# Shaping a nanobody interface with magnesium-dependent phosphatase-1

The target was magnesium-dependent phosphatase-1 from Chitinophaga: MEQVILLDIDGVMITAVSWRPVSLQGDEFYAFSPVAQQWLDWLMTQCNAHIILTSNHRSRYSNEAWLQLFRGRCPHVKSVQVMDDYLPPKKGMTRLQELNEWVRLHGDRHRYVIIDDDSSLLSLTEKARPRWVRTMPIMGLDQVAAEKALAVLQAH

The starting binder was a nanobody: QVQLQESGGGLVQPGGSLRLSCAASGLTFSVAVASWYRQAPGKERELVATTGAITGATQYADSVKGRFTISRDNAKNTVSLQMNSLKPEDTAVYYCNLPTQEGGVLYNYWGQGTQVTVSS

Modelled complex:
């Protein structure tokens, strides 16, 4: 079964207390929270999940550049693709609308988890809501969120 | 000082069983994720099983599903691996691993390992 992590960056990999530019190996993107970076990498050691990037930053780089950026921070990341590859081109979609559409088109054929801090996701469909691991922006992806994400990926 | 001590390895015939145990001290075991890894000669260390502290979630390598069972006993600060229907390809050094978060940093603690040999 293919496993998918629908991953945000702001409020997940970047917290309020670590919001500043840091370049790793010349990629010029923001430093991830050390906690979030380490727990994402741990999660990648526990599963074979493909990352689908939902971030508002996702248009900044190609899929290959995103993969290099993630692997430079989290060596066990195996693949990254942007959300746009999975949806028809549309302008003005909210995060909730994008996620509901992805779930409608692809959710029944994957084991997936949504890692995101956006409070609008309380309105996810009944099918999708149990697959949402909500982060607090000041905490980001921590042990609690990583364990919950793994549990969701194990559920069918 | 964190210390992990594995025990329960040994020589067993194919189809046999072993129970590995890892005793932990010097950390708050009840909140630590616990895993077993193994490394056969000439191979990379691979995940065998994980048990979450908070969710109770378990993860198993495909090669051991249905044969191995991970469990934890927070009162005794131990994580165990029950290994049934053992095969020669299960021969490896088995390591206990407890990643833990302290002061905003994740530390990976490893035991010294216990040898499991499955041979007729």
């Amino acid at each position: 079964m293919e496993q998918v992590i629908l991953l945000d960056i702001d409020g997940v990999m970047i917290t309020a207390v670590s919001w500043r530019p840091v370049s790793l190996q010349g990629d010029e993107f923001y430093a991830f929270s050390p906690v979030a970076q380490q727990w994402l990498d741990w999660l990648m050691t526990q599963c074979n999940a493909h990352i689908i990037l939902t971030s508002n930053h996702r248009s900044r780089y190609s899929n290959e550049a995103w993969l290099q950026l993630f692997r430079g921070r989290c060596p066990h990341v195996k693949s990254v693709q942007v959300m746009d590859d999975y949806l028809p081109p549309k302008k003005g979609m909210t995060r909730l609308q994008e996620l509901n559409e992805w779930v409608r088109l692809h959710g029944d054929r994957h084991r997936y988890v949504i890692i995101d801090d956006d409070s609008s996701l309380l309105s996810l469909t009944e099918k999708a809501r149990p697959r949402w691991v909500r982060t607090m922006p000041i905490m980001g992806l921590d042990q609690v969120a990583a364990e919950k994400a793994l549990a969701v990926l194990q559920a069918h | 000082q964190v210390q992990l001590q594995e025990s329960g390895g040994g020589l067993v015939q194919p189809g046999g069983s072993l129970r590995l145990s890892c005793a932990a001290s010097g950390l708050t075991f009840s909140v630590a994720v616990a895993s077993w890894y193994r490394q056969a000669p000439g191979k990379e260390r691979e995940l065998v099983a994980t048990t979450g502290a908070i969710t109770g979630a378990t993860q198993y390598a495909d090669s051991v599903k249905g044969r191995f069972t991970i469990s934890r006993d927070n009162a005794k600060n131990t994580v165990s691996l029950q290994m049934n229907s053992l095969k020669p390809e299960d021969t490896a050094v088995y390591y206990c691993n407890l990643p833990t978060q302290e002061g905003g940093v994740l530390y990976n603690y490893w035991g010294q390992g216990t040898q499991v040999t499955v041979s007729s």

The site was a helical surface, with target W39, W42 and Q46 in one segment and Q143, V144 and E147 in another. The nanobody's CDR3 loop lay against the first segment, while CDR1 and CDR2 reached both. Residues are numbered sequentially along each chain, not by an antibody scheme.

None of these binders was made or assayed; their structures and binding effects are predictions. Each mutant was built from, and compared with, the best design so far, called the template.

## CDR1 and neighboring CDR2

G52N placed an amide side chain on a CDR2 glycine that only grazed target E147. Predicted affinity fell. The mutant had no reliable binding pose, so a cost for burying the polar group was only a possible explanation.

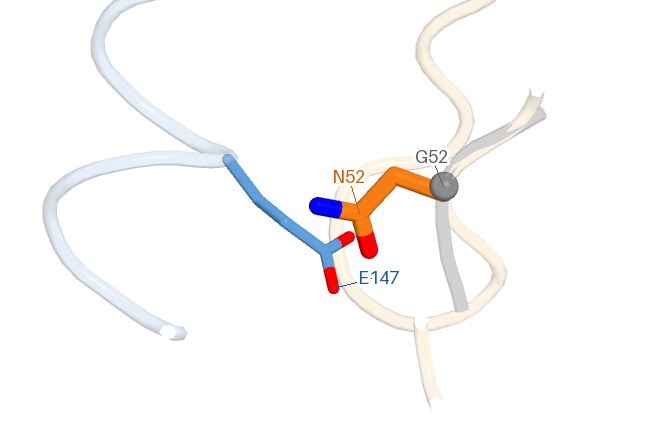
G52N overlaid on the template's pose near target E147, with the old residue in gray, the new in orange and target residues in blue. In every panel, a dashed line is a polar contact in that particular model; the discussion ignores those that don't recur across predictions.

A32V enlarged a CDR1 alanine in marginal contact with target Q143. The mutation was computed to be unfavorable. No dependable pose emerged, though the branched side chain may have crowded the loop.

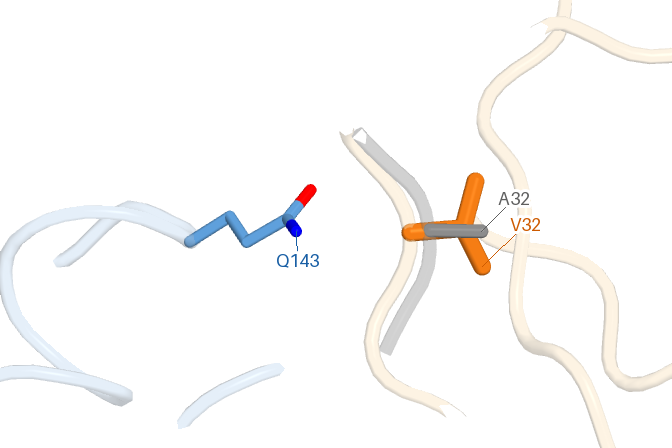
A32V overlaid on the template's pose beside target Q143.

S35I replaced a CDR1 serine that brushed target Q46. It was predicted to destabilize the complex. The binding geometry became uncertain, perhaps because a bulky hydrocarbon suited this polar neighbor poorly.

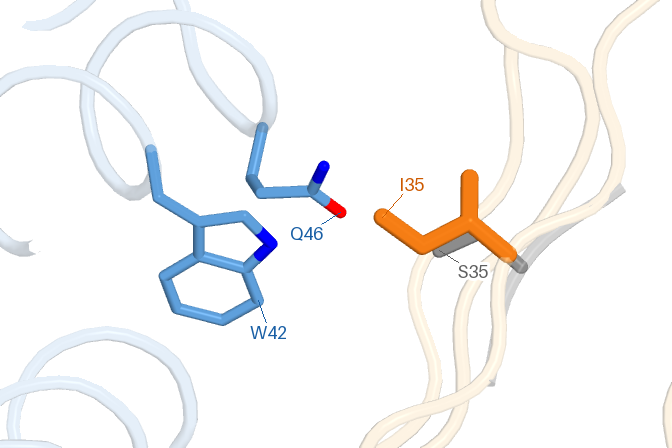
S35I overlaid on the template's pose with target W42 and Q46.

## The loops around target W39, W42 and E147

V33P in CDR1 and L106M in CDR3 were introduced together. The valine had touched target W39, W42, Q143 and E147, and the leucine target Q38 and W39. Predicted affinity rose, and the double mutant became the template. P33 kept only the tryptophans and M106 kept the leucine's partners, while hydrogen bonds from binder Q59 to target Q154 and binder Q101 to target W39 disappeared. Proline may have stiffened the loop, but neither mutation could be credited alone.

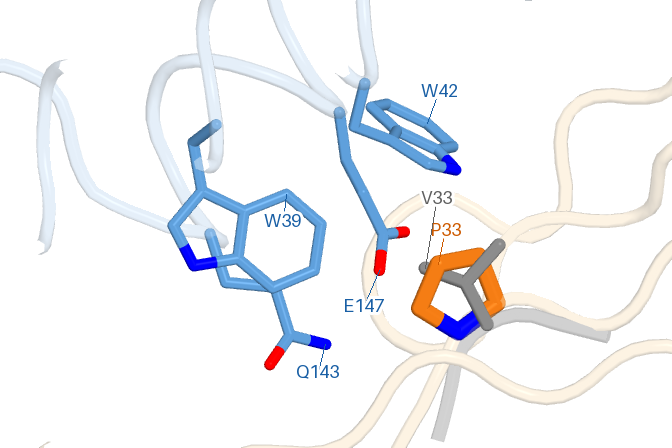
V33P among target W39, W42, Q143 and E147.

G52L put leucine in place of the CDR2 glycine skirting target E147. This was predicted to stabilize the complex and was carried forward. L52 rested against target W42, E147 and L150, probably filling a gap with nonpolar surface. Binder Q59 reached target L150 and regained its bond to Q154, although binder T55 lost its backbone hydrogen bond to target E147.

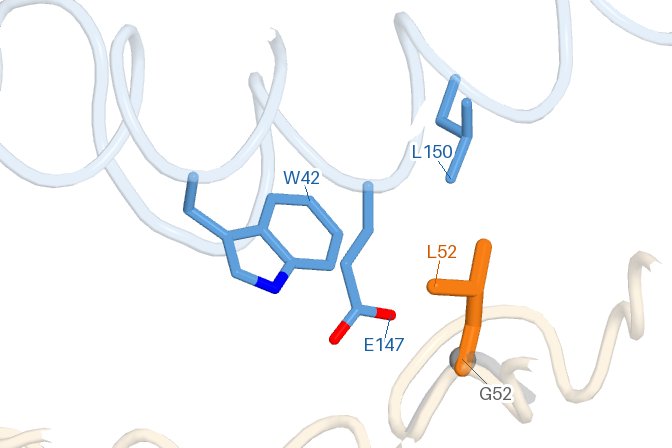
G52L with target W42, E147 and L150.

G103S altered a CDR3 glycine with no persistent target contact. Predicted affinity was essentially unchanged, and the template was retained. Serine found no partner either, which likely explained the indifference.

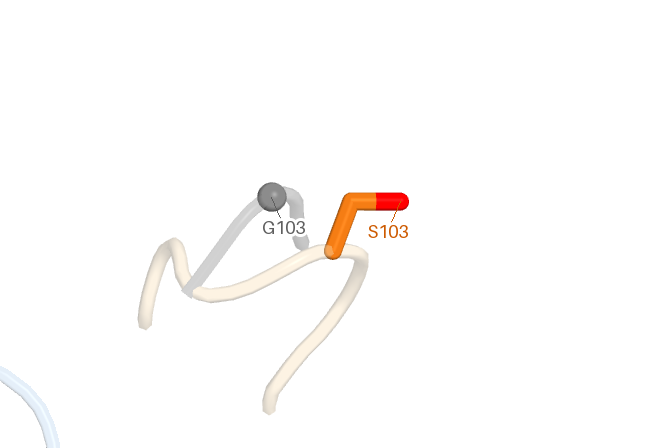
G103S, with no target residue near enough to show.

T55V exchanged a hydroxyl for a methyl group on a CDR2 threonine that now scarcely met target E147. The exchange was computed to be favorable and entered the template. V55 restored the backbone hydrogen bond to target E147 and lay against E147 and K148, while binder L52 lost touch with target L150. Glutamate and lysine have hydrocarbon stems beneath their charged tips, which plausibly suited valine.

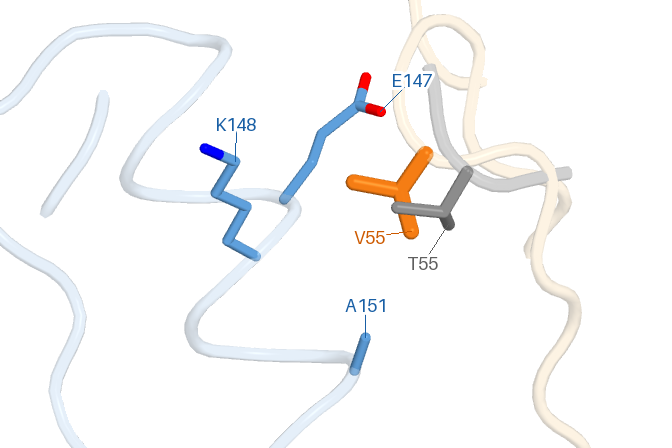
T55V beside target E147, K148 and A151.

L52E put a carboxylate where leucine had contacted target W42 and E147. Predicted affinity fell sharply. The mutant could not be placed reliably; repulsion from target E147 and the cost of burying a charge were likely causes.

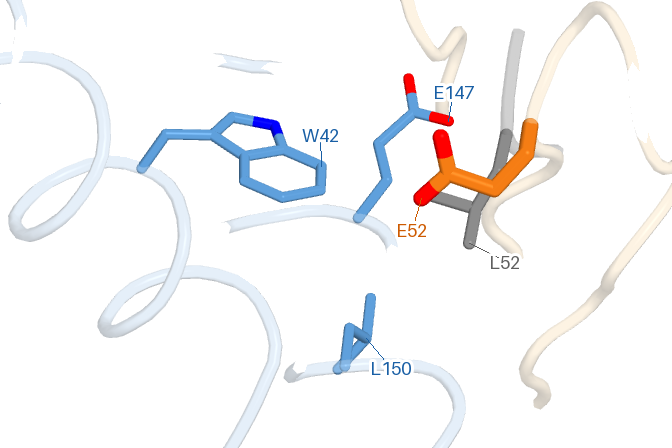
L52E overlaid on the template's pose with target W42, E147 and L150.

## CDR3 and CDR1 along the helices

M106E replaced the CDR3 methionine resting on target Q38. The mutation was predicted to destabilize the complex severely. The nanobody shifted, and E106 touched target N56 and formed a salt bridge with R95, close to the like-charged D8. Binder Q59 lost its hydrogen bonds to target Q46. The new ion pair apparently could not repay the disruption of the original site.

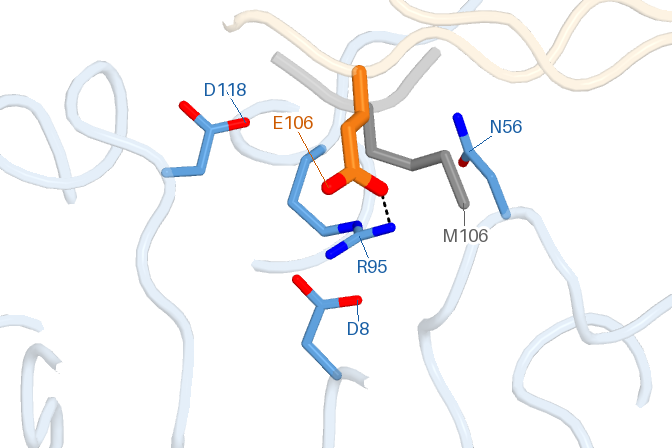
M106E, with the template overlaid on the new pose, near target D8, N56, R95 and D118.

S35G removed a CDR1 side chain that by now hydrogen-bonded to target Q46. Its removal was computed to be highly unfavorable. Glycine made no lasting contact, and gains elsewhere, including a bond from binder Y37 to target T45, did not compensate. Together with S35I, this suggested a need for a small polar group.

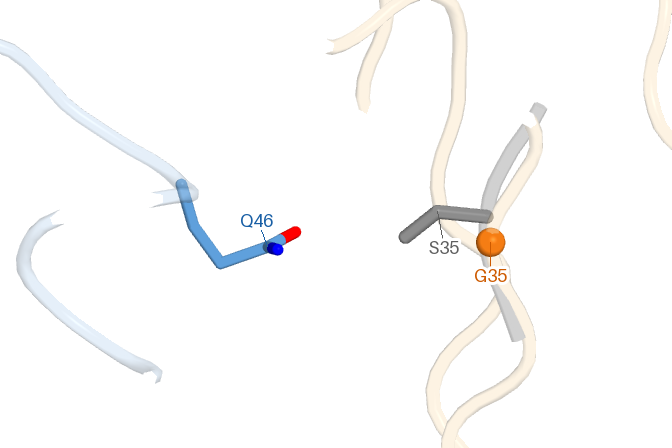
S35G next to target Q46.

V31S changed a CDR1 residue that held target Q143 through a backbone hydrogen bond. The computed effect was neutral, so valine stayed. Serine made the same bond, suggesting that the side chain mattered little.

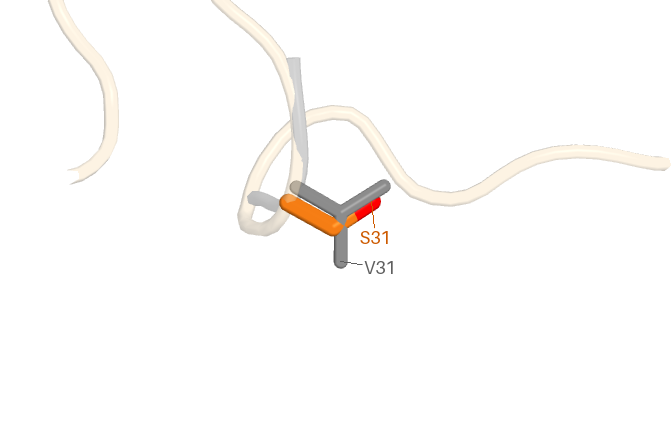
V31S, with no target residue drawn.

Q101M replaced a CDR3 glutamine that no longer touched the target consistently. Predicted affinity rose, making this mutant the template. M101 settled against target V35 and W39, where a flexible nonpolar chain was probably a better match than an amide.

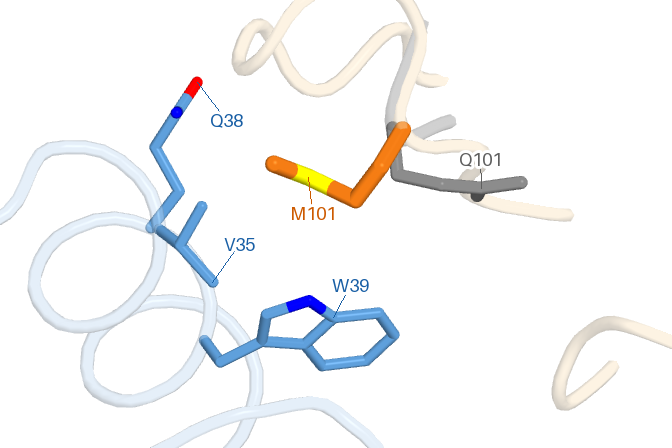
Q101M with target V35, Q38 and W39.

## The surroundings of target W42

T50Q in CDR2 was paired with P99Y in CDR3. The threonine had touched and hydrogen-bonded to target Q46, and the proline had lain against target W42. The pair was computed to be strongly unfavorable. Both new residues kept those partners, but binder Y37 and L47 lost contact with target Q46, and binder Q59 lost its bond to that residue's backbone. The larger side chains may have pried this region apart, though their effects could not be separated.

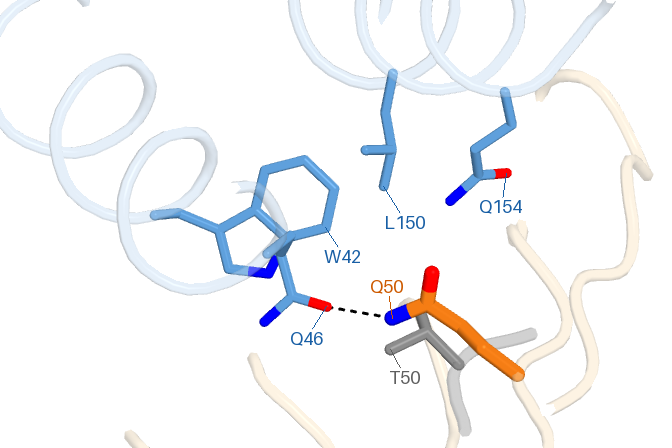
T50Q amid target W42, Q46, L150 and Q154.

P33A removed the CDR1 proline ring lying against target W39 and W42. A steep fall in predicted affinity followed. Alanine reached only W42, suggesting that proline helped by spanning both aromatic rings, and perhaps by restraining the backbone.

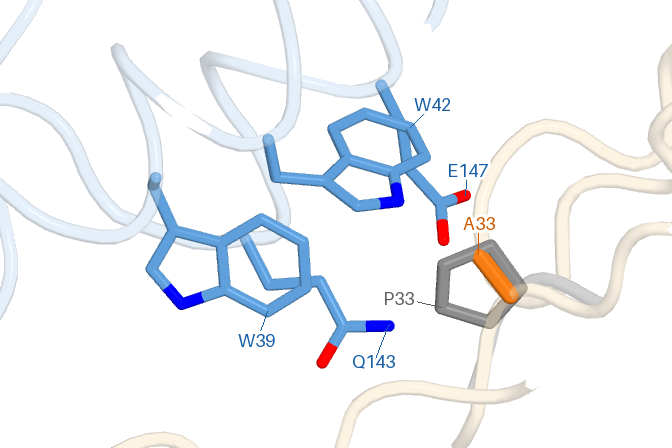
P33A with target W39, W42, Q143 and E147.

L52W put a large aromatic ring where leucine met target W42 and E147. It was predicted to destabilize the complex greatly. No trustworthy pose was found, and tryptophan was presumably too big for the space.

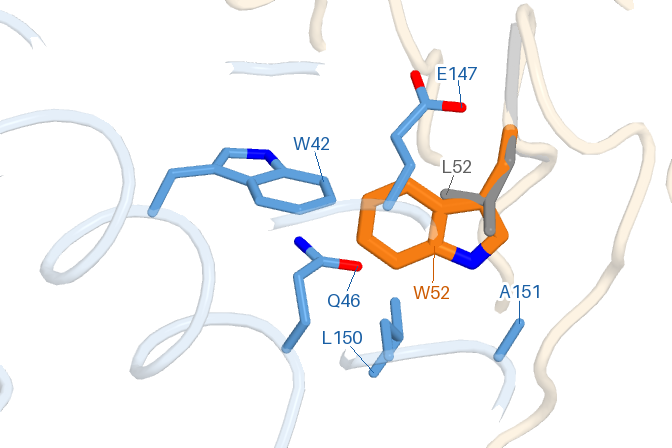
L52W overlaid on the template's pose near target W42, Q46, E147 and L150.

L52I kept the size of that leucine, still against target W42 and E147, but moved its branch point toward the backbone. Predicted affinity fell substantially. I52 touched target E147 and A151 but missed W42, while binder V55 lost its hold on target E147 and binder I54 left target Q143. The altered shape seemed to displace the rest of CDR2.

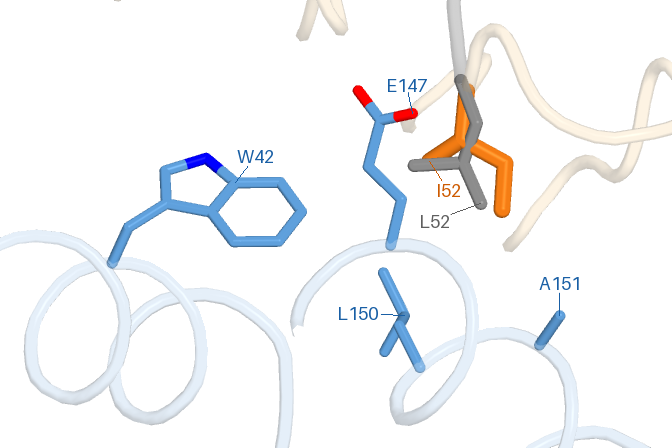
L52I among target W42, E147, L150 and A151.

L52V shortened the same side chain beside target W42 and E147, while G104K replaced a CDR3 glycine with a backbone hydrogen bond to target Q38. Predicted affinity stayed about level, and neither mutation was kept. V52 touched only target E147; K104 preserved the backbone bond and reached target V35. Binder A57 gained contact with target A151, and binder Y37 lost its bond to target Q46. The smaller valine may have fitted more easily than isoleucine, or lysine may have offset a loss.

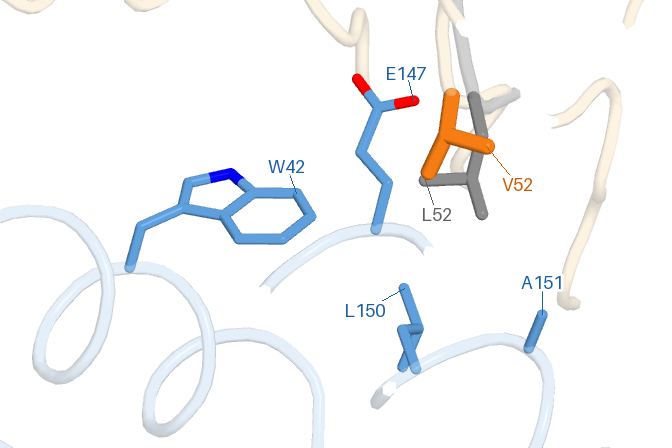
L52V with target W42, E147, L150 and A151.

## The interface as a whole

The best design carried V33P, G52L, T55V, Q101M and L106M, and its predicted affinity was far above that of the starting nanobody.

Its sequence was: QVQLQESGGGLVQPGGSLRLSCAASGLTFSVAPASWYRQAPGKERELVATTLAIVGATQYADSVKGRFTISRDNAKNTVSLQMNSLKPEDTAVYYCNLPTMEGGVMYNYWGQGTQVTVSS

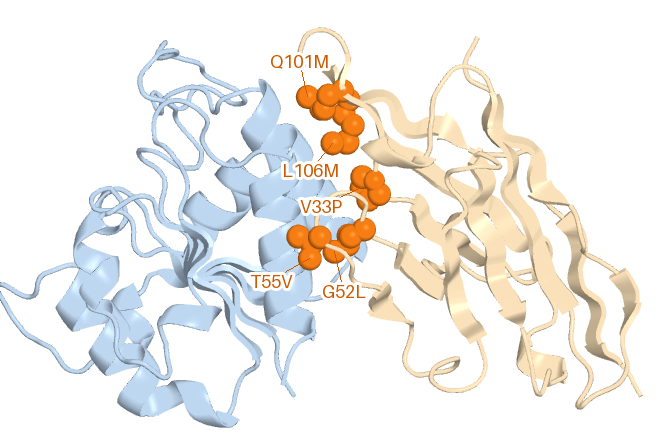
The final complex, with the target in pale blue, the binder in pale orange and the mutated side chains as orange spheres.

The predictions favored closely fitting nonpolar side chains around target W39 and W42: proline at binder position 33, leucine at 52 and methionine at 101. Binder P99 and M106 covered the same rings, although their individual advantages were not isolated. CDR2 held target E147 through backbone hydrogen bonds at positions 53 to 55, with valine preferred to threonine at 55. Target Q46 was well served by polar partners, namely a small serine at binder position 35 together with Y37, T50 and Q59.

Binder positions 31 and 103 tolerated serine without benefit. The predictions argued against glutamate at 52 or 106, against asparagine, tryptophan or isoleucine at 52, against trimming P33, against removing or enlarging the side chain of S35, and against adding bulk at 50 and 99 together.